Biochemist: The target is endoribonuclease YbeY from Tissierellia: MKNNLDRKIRGNKTFYFDKFELSISTGTQFLCVDDLYSLKKVIEKTLRVVDFRYYTQISLSIVTPGEIRDLNNRFRGIDRVTDVLSFPLDMETGILGDVVICKKVCTRQAKLYGNSFQRELMYLTCHSILHLMGYDHMNKRDKRIMRDLEKKVMREI

The starting minibinder is: MTEEQKELERQMREGIRLIKEGKAKPVQLFFVLRRAEEVGGLPPELFEEFDSELFELMKNAVA

A model of the two together, with the target as the first chain:
């Protein structure tokens, strides 16, 4: 990696791509420009795999373990740290929804699974985007459908 | 209310309006409200109003 200061995304930034816009909020943390490229790739492929044809808006918030625990407790009743949360919005608002990723958990899981940070970030983003689109894993059939879509997205990415 | 509290009220109302119009996203506004709670920045009834509005917007959270 070259000069980290020149290649970091901090604060609140919006990126406009052909099929979607991506708003990134990092709070006191950061993402690298290579992370943004990975996010662009995985979001594009997820939208393509599910044949989503509308221009849309996606929010990504990079948060601390305390912040995601607070969200998880408030909105799911689960007072524990998690890796990712998805907040679907009504598509009539023009926003697909919010993706919330805990960078610390993402980093830990990447090491545990033998993946790069970017690969783990892409997987969590794909998983969350599918939730924003209404896929779930509440039963065995829906779990299989969602896993198959995730595999299609992550193959050769 | 103090001028700081009135400004925070305006910020929260504007943020909620923008979310409903599809022009803002709720997670960051939730953190604004949470920080305000930690420092006693809003009267309790006003905090509850905004907390309830954000809950309705964010209630379908999935992991």
């Amino acid at each position: 990696m070259k000069n980290n200061l020149d290649r970091k995304i901090r604060g609140n930034k919006t990126f406009y791509f052909d099929k979607f816009e991506l708003s990134i909020s990092t709070g006191t943390q950061f993402l690298c420009v290579d992370d943004l490229y990975s996010l662009k790739k995985v979001i594009e492929k997820t939208l393509r795999v599910v044949d989503f044809r509308y221009y849309t808006q996606i929010s990504l918030s990079i948060v601390t373990p305390g912040e995601i625990r607070d969200l998880n407790n408030r909105f799911r009743g689960i007072d524990r740290v998690t890796d990712v949360l998805s907040f679907p919005l009504d598509m009539e608002t023009g926003i697909l929804g919010d993706v919330v990723i805990c960078k610390k958990v993402c980093t830990r899981q990447a090491k545990l699974y033998g993946n790069s940070f970017q690969r783990e970030l892409m997987y969590l983003t794909c998983h969350s985007i599918l939730h924003l689109m209404g896929y779930d894993h509440m039963n065995k059939r829906d779990k299989r459908i969602m896993r198959d879509l995730e595999k299609k997205v992550m193959r050769e990415i | 209310m103090t001028e700081e509290q009135k400004e925070l009220e305006r910020q929260m109302r504007e943020g909620i309006r923008l979310i409903k119009e599809g022009k803002a996203k709720p997670v960051q506004l939730f953190f604004v409200l949470r920080r305000a709670e930690e420092v006693g920045g809003l009267p309790p009834e006003l905090f509850e109003e905004f907390d309830s509005e954000l809950f309705e917007l964010m209630k379908n959270a999935v992991a």

Structural biologist: All the structures and effects on binding here are computational predictions, not measurements.

Biochemist: What happens to binding when the binder carries G22P, K25Y, Q28S and F30K?

Structural biologist: It probably deteriorates sharply. In the starting binder, K25 and Q28 hydrogen-bond to the target's strand residues S23 and S61, F30 rests against target L71, R74 and F75, and G22 lies in a peripheral loop. The mutant cannot be placed reliably, and no single change can be blamed. The start remains the working design.

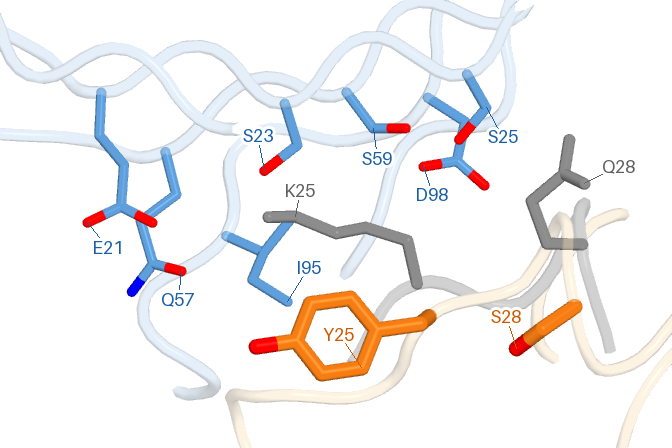
K25Y and Q28S laid onto the earlier pose near target S23, S25 and S59, with old side chains gray, new ones orange and target residues blue. Throughout, dashed lines are the polar contacts of just the one model drawn; the text follows the consensus of the predictions, so the two can differ.

Biochemist: Should I expect K23Q with F30D to boost binding?

Structural biologist: No, expect about the same, so neither is kept. Binder position 23 only grazes target I95 either way. D30 trades aromatic packing for a salt bridge to target R74, while the binder's R34 and D51 lose theirs to target D70 and R74. The gain may offset the losses.

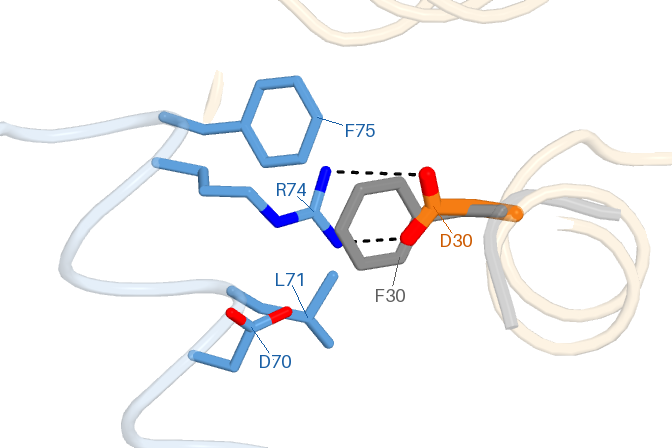
F30D beside target D70, L71, R74 and F75.

Biochemist: If the working design acquires F31H, which way does binding move?

Structural biologist: Steeply downward, most likely. F31, on the binder's second helix, lies against target V63, E67 and L71. With histidine there is no dependable pose, perhaps because a smaller, polar ring suits this largely greasy patch poorly. Phenylalanine stays.

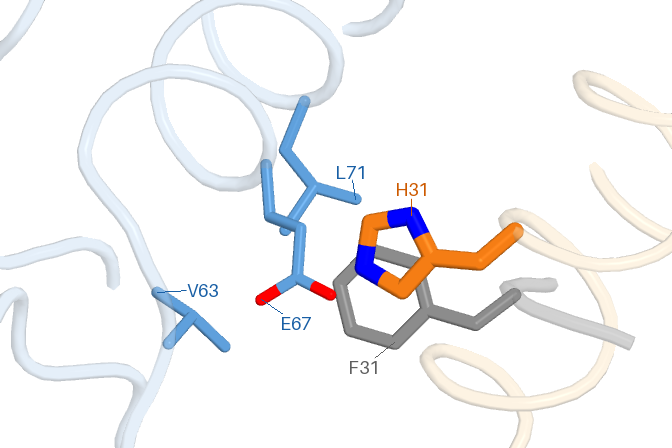
F31H beside target V63, E67 and L71.

Biochemist: Is it true that F30Y with A63R would leave binding unaffected?

Structural biologist: No, predicted binding rises, and this becomes the working design. Binder Y30 keeps the ring's packing and adds a hydrogen bond to target D70. At the binder's tip, R63 lies along target R76 and forms a salt bridge with D83, while its backbone bonds to target H137 as well as H127 and H131. Both changes add plausible polar partners, so either could be responsible.

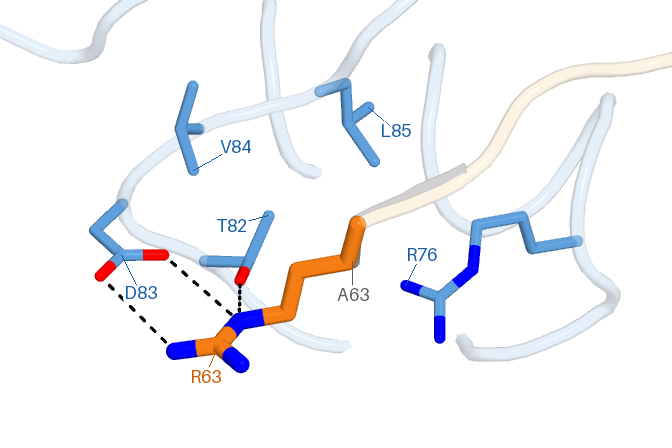
A63R beside target R76, T82 and D83.

Biochemist: Is binding better after K23R, Y30M, L54M and F55I, or not?

Structural biologist: It's predicted to be far worse, so all are dropped. Binder M30 still covers target L71, R74 and F75 but loses the bond to D70. On the binder's third helix, M54 reaches target F75 while I55 nearly lets go; in the loop, R23 has no steady partner. Removing two aromatic rings from one patch may be the cost.

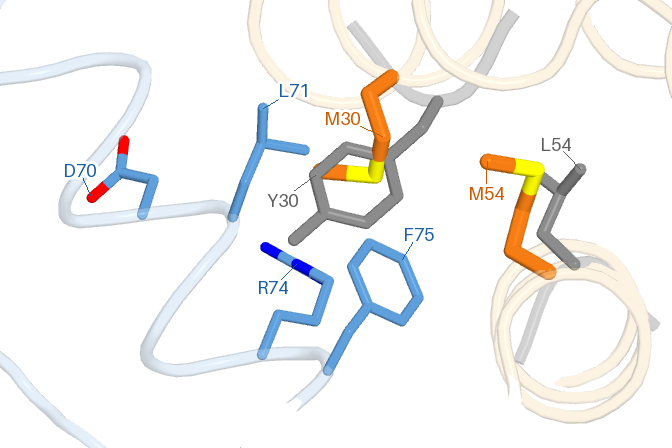
Y30M and L54M beside target D70, L71, R74 and F75.

Biochemist: Tell me what V62I does to the interaction.

Structural biologist: Nothing notable; the modelled interaction holds. Either residue in the binder's tail pairs backbone to backbone with target S86 and leans on H131. A backbone bond presumably cares little about one extra side-chain carbon. The working design keeps valine.

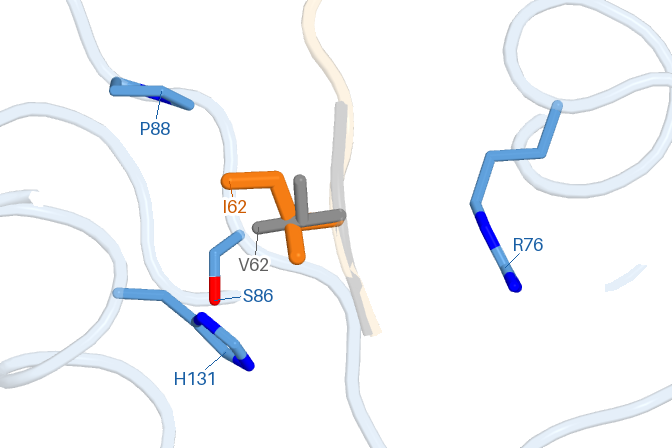
V62I beside target S86, P88 and H131.

Biochemist: What happens with G22L, V27Q, M58L and R63Y?

Structural biologist: Binding probably deteriorates badly, and none is kept. Binder V27 ordinarily nestles among target F87, D98 and V100, binder M58 spans target F75 and F87, and binder R63 pairs with target D83. A polar glutamine may fit valine's niche poorly, but with no reliable pose the cause stays open.

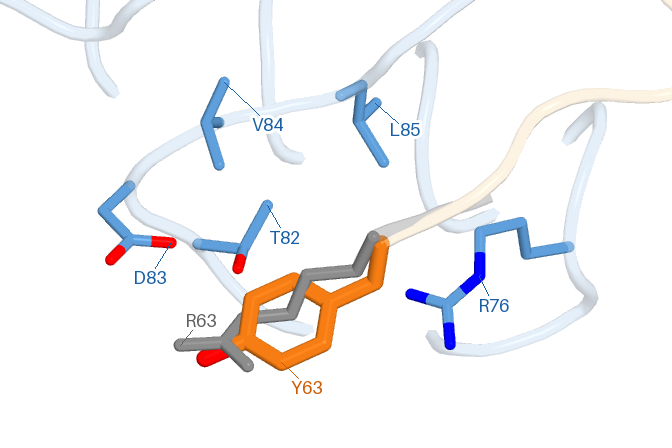
R63Y beside target R76, T82 and D83.

Biochemist: Should I expect a boost from A24L, P26L, V27R and F31H?

Structural biologist: No, expect a large decline. The mutant has no convincing placement and is set aside. Binder A24 is marginal, but P26 normally sits against target L89 and D98, and V27R puts a long, charged side chain in a compact one's place. F31H, already damaging alone, could be explanation enough.

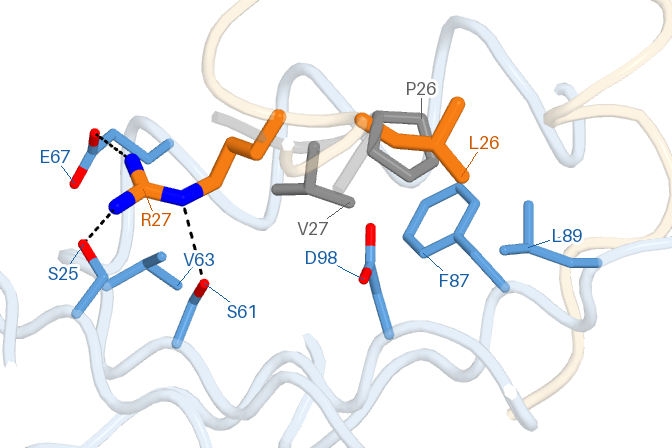
V27R and P26L beside target F87, L89 and D98.

Biochemist: Suppose the working design acquires only G22L. Where does binding go?

Structural biologist: Downward, most likely, so glycine stays. It merely brushes target I95, and leucine finds no lasting contact. Elsewhere, binder K25, Q28 and Y30 lose contacts with target S59, S61 and R74, respectively. Glycine may permit a loop shape that positions the second helix.

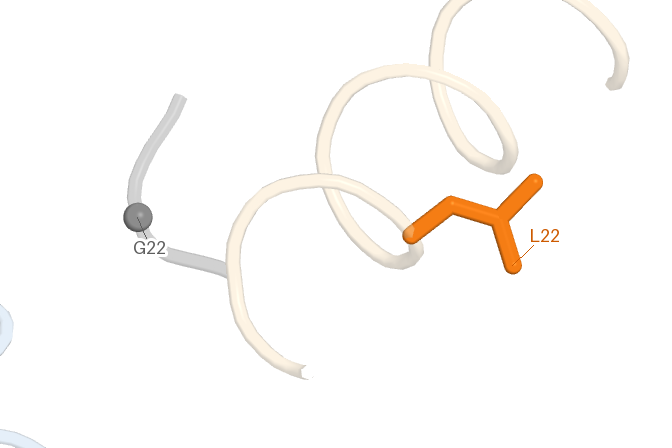
G22L with the old binder laid onto the new pose and no target residue close enough to draw.

Biochemist: Would V27T, L57I, K59S and R63Y leave binding unaffected?

Structural biologist: No, computed binding drops, and they are discarded. Binder T27 keeps valine's packing and hydrogen-bonds to target S61 and D98, while binder positions 57 and 59 stay marginal. Y63 rests on target R76 and T82 but gives up the D83 salt bridge and the H127 backbone bond. Those losses may outweigh the added hydrogen bonds.

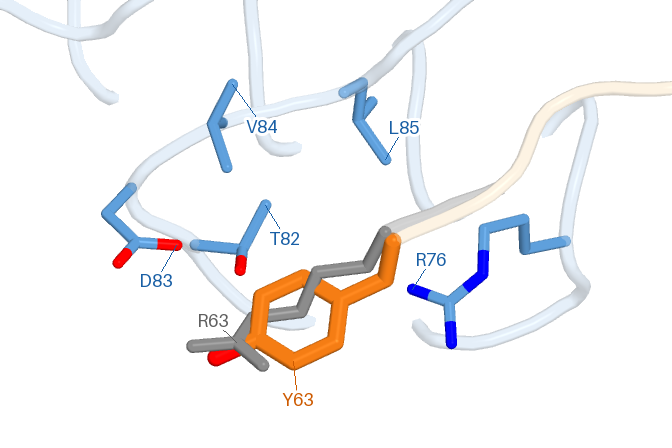
R63Y beside target R76, T82 and D83.

Biochemist: Is binding better after G22A, K23M, A61V and R63E?

Structural biologist: No, the prediction is much worse, and none carries forward. Binder A22 and M23 have no steady contacts, though V61 spreads from target F87 onto F75, R76 and L85. Binder E63 pairs with target R76 but brings a negative charge close to D83. That repulsion and the lost loop glycine are both suspects.

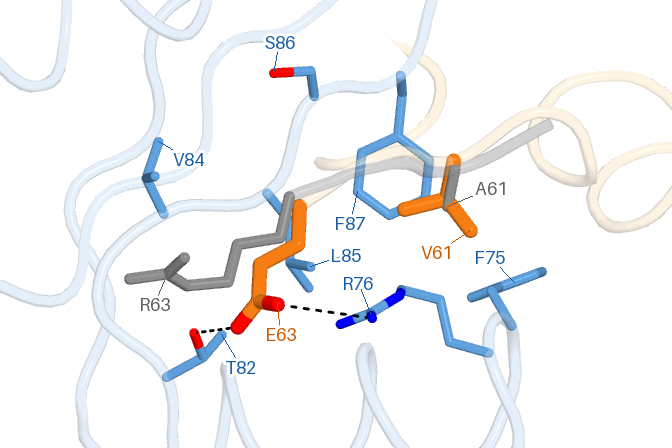
R63E and A61V beside target F75, R76, T82 and F87.

Biochemist: Say what F31Y does to the interaction.

Structural biologist: It is expected to loosen it. The binder's tyrosine hydrogen-bonds to the backbone of target E67 but no longer packs against V63, and binder Y30 slips off target R74. Accommodating the hydroxyl may shift the ring from its seat. F31 stays.

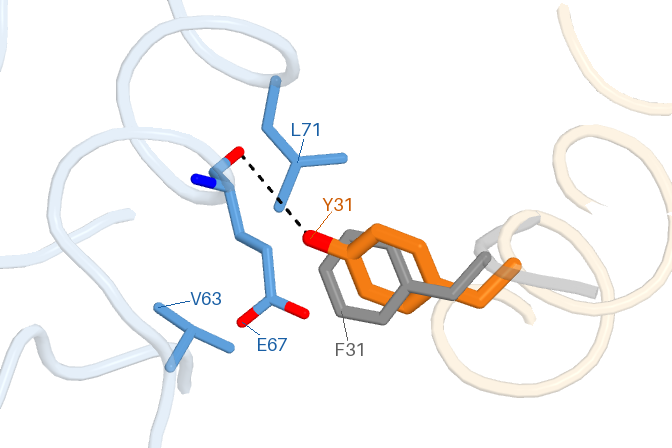
F31Y beside target V63, E67 and L71.

Biochemist: What happens when the binder carries F31N?

Structural biologist: Binding probably deteriorates severely, so F31 stays again. Asparagine keeps none of the packing against target V63, E67 and L71, and binder Q28 loses target S25 and S61. Taken with histidine and tyrosine, this suggests the patch prefers a large, wholly nonpolar ring.

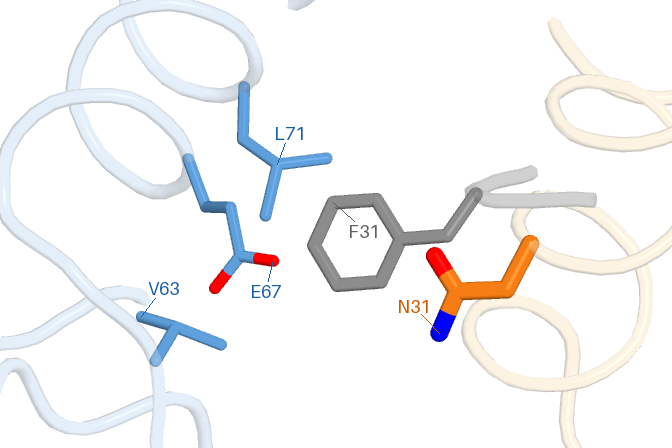
F31N beside target V63, E67 and L71.

Biochemist: Should I expect A61P with R63E to boost binding?

Structural biologist: No, expect a decline; neither is kept. Binder P61 adds packing against target F75 and R76, and E63 forms salt bridges with target R76 and R80. Yet the glutamate again sits near target D83, which arginine had complemented. That may outweigh the new bridges, although proline could also strain the tail.

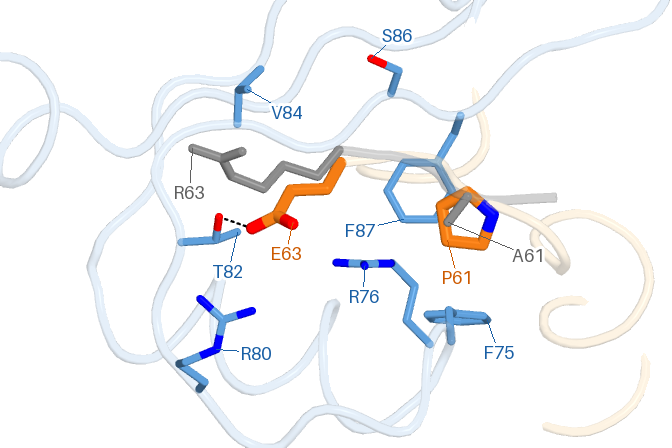
R63E and A61P beside target F75, R76, R80 and F87.

Biochemist: If the working design takes on F55L, which way does binding move?

Structural biologist: Probably nowhere; it stays about flat. Leucine on the binder's third helix keeps contact with target F75 while giving up R74. Hydrophobic cover of F75 seems sufficient here, even without a ring. The working design retains F55.

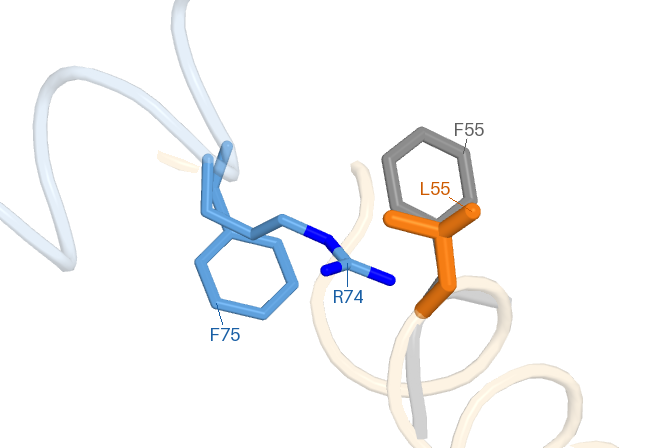
F55L beside target R74 and F75.

Biochemist: Is it true that R34M, L54F, F55L and L57V would leave binding unaffected?

Structural biologist: No, predicted binding falls a long way, and all are dropped. Binder M34 cannot keep the salt bridge to target D70. F54 settles on target F75 while L55 scarcely reaches it, and binder V57 stays marginal. Since F55L alone is tolerated, the other changes or their combination likely do the harm.

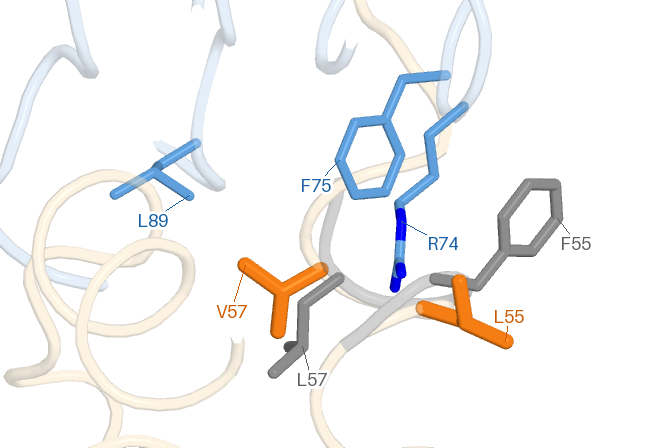
F55L and L57V beside target R74, F75 and L89.

Biochemist: Is binding better after K23D, or not?

Structural biologist: Better, by prediction, and D23 joins the working design. This binder loop position only skims target I95 before and after. Binder L57 and A61 gain packing against target L89 and R76, while binder Q28, F31 and F55 lose contacts with target S61, L71 and R74. The contacts don't clearly explain the gain.

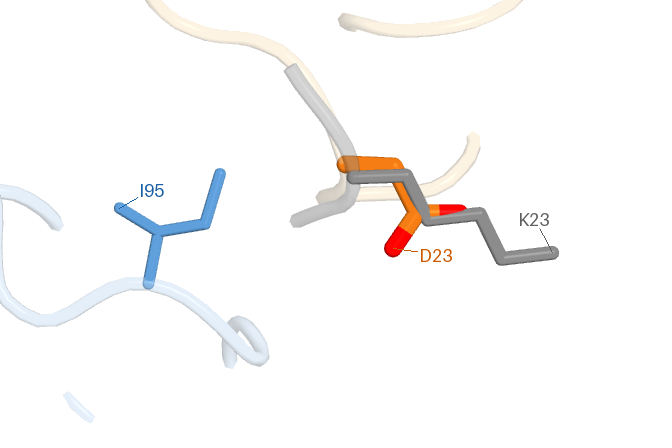
K23D beside target I95.

Biochemist: Say what Q28R, L33S, R34K and D51K do to the interaction.

Structural biologist: They tighten the modelled interaction, and all enter the working design. Binder R28 keeps target S25 and reaches N12, while K34 preserves the salt bridge to target D70. Binder S33 and K51 have no steady contacts, so the bridge from position 51 to target R74 disappears. R74 instead hydrogen-bonds to binder Y30 and packs against F55. That rearrangement or arginine's longer reach may help, but no change is isolated.

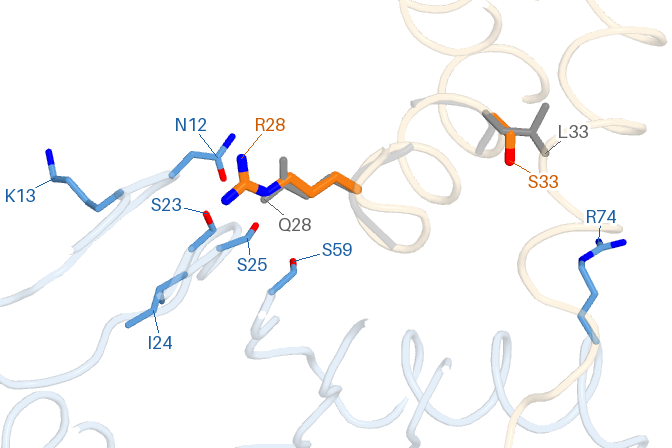
Q28R and L33S beside target N12, S25 and R74.

Biochemist: What happens with A24W and A61W?

Structural biologist: Binding probably deteriorates greatly, so both alanines stay. Binder A24 lightly touches target L89 and I95, and binder A61 tucks against target F75, R76 and F87. Tryptophan may be too bulky at either site, though there is no trustworthy pose to show it.

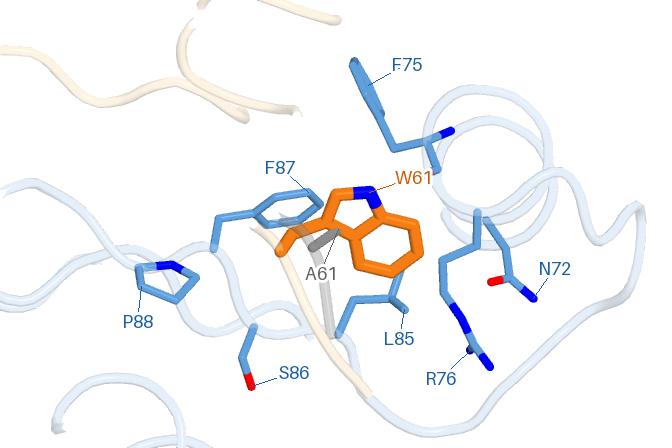
A61W beside target F75, R76 and F87.

Biochemist: Which design is best overall?

Structural biologist: The one carrying K23D, Q28R, F30Y, L33S, R34K, D51K and A63R. It has a confidently modelled interface and is predicted to bind far better than the start: MTEEQKELERQMREGIRLIKEGDAKPVRLYFVSKRAEEVGGLPPELFEEFKSELFELMKNAVR

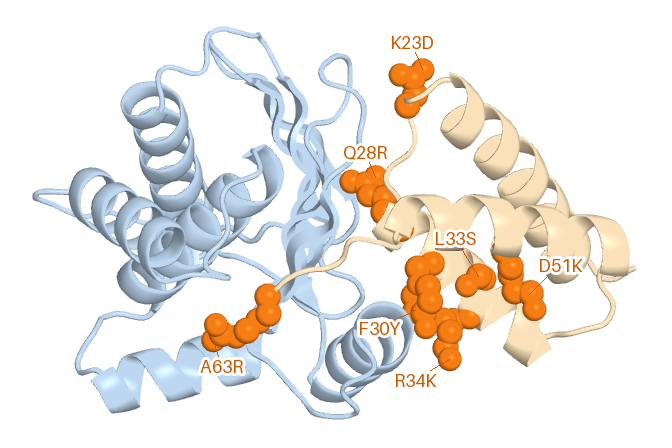
The final complex, with the target pale blue, the binder pale orange and side chains that differ from the start as orange spheres.

Biochemist: So what does this target want from a binder?

Structural biologist: The predictions favor a hydrophobic center with polar partners around it. On the binder's second helix, the clearest preference is phenylalanine at 31, against target V63 and E67. The favored helix also has compact V27 against target F87 and V100, Y30 covering target L71 and F75 while bonding to D70 and R74, long R28 reaching target N12, and a positive residue at 34 facing target D70. Those preferences come from grouped changes, so they are less certain.

Further along the binder, they favor hydrophobic side chains at 55 and 58 over target F75, with leucine or phenylalanine acceptable at 55, and a small residue at 61. The tail's backbone bonds to target S86, H131 and H137, and arginine at 63 complements target D83.

They disfavor polar groups at binder position 31 and leucine in place of G22. More tentatively, they argue against glutamate at 63, long polar side chains at 27, and tryptophans at 24 and 61 together. An added hydrogen bond or salt bridge does not reliably improve predicted binding when it costs packing or brings like charges together.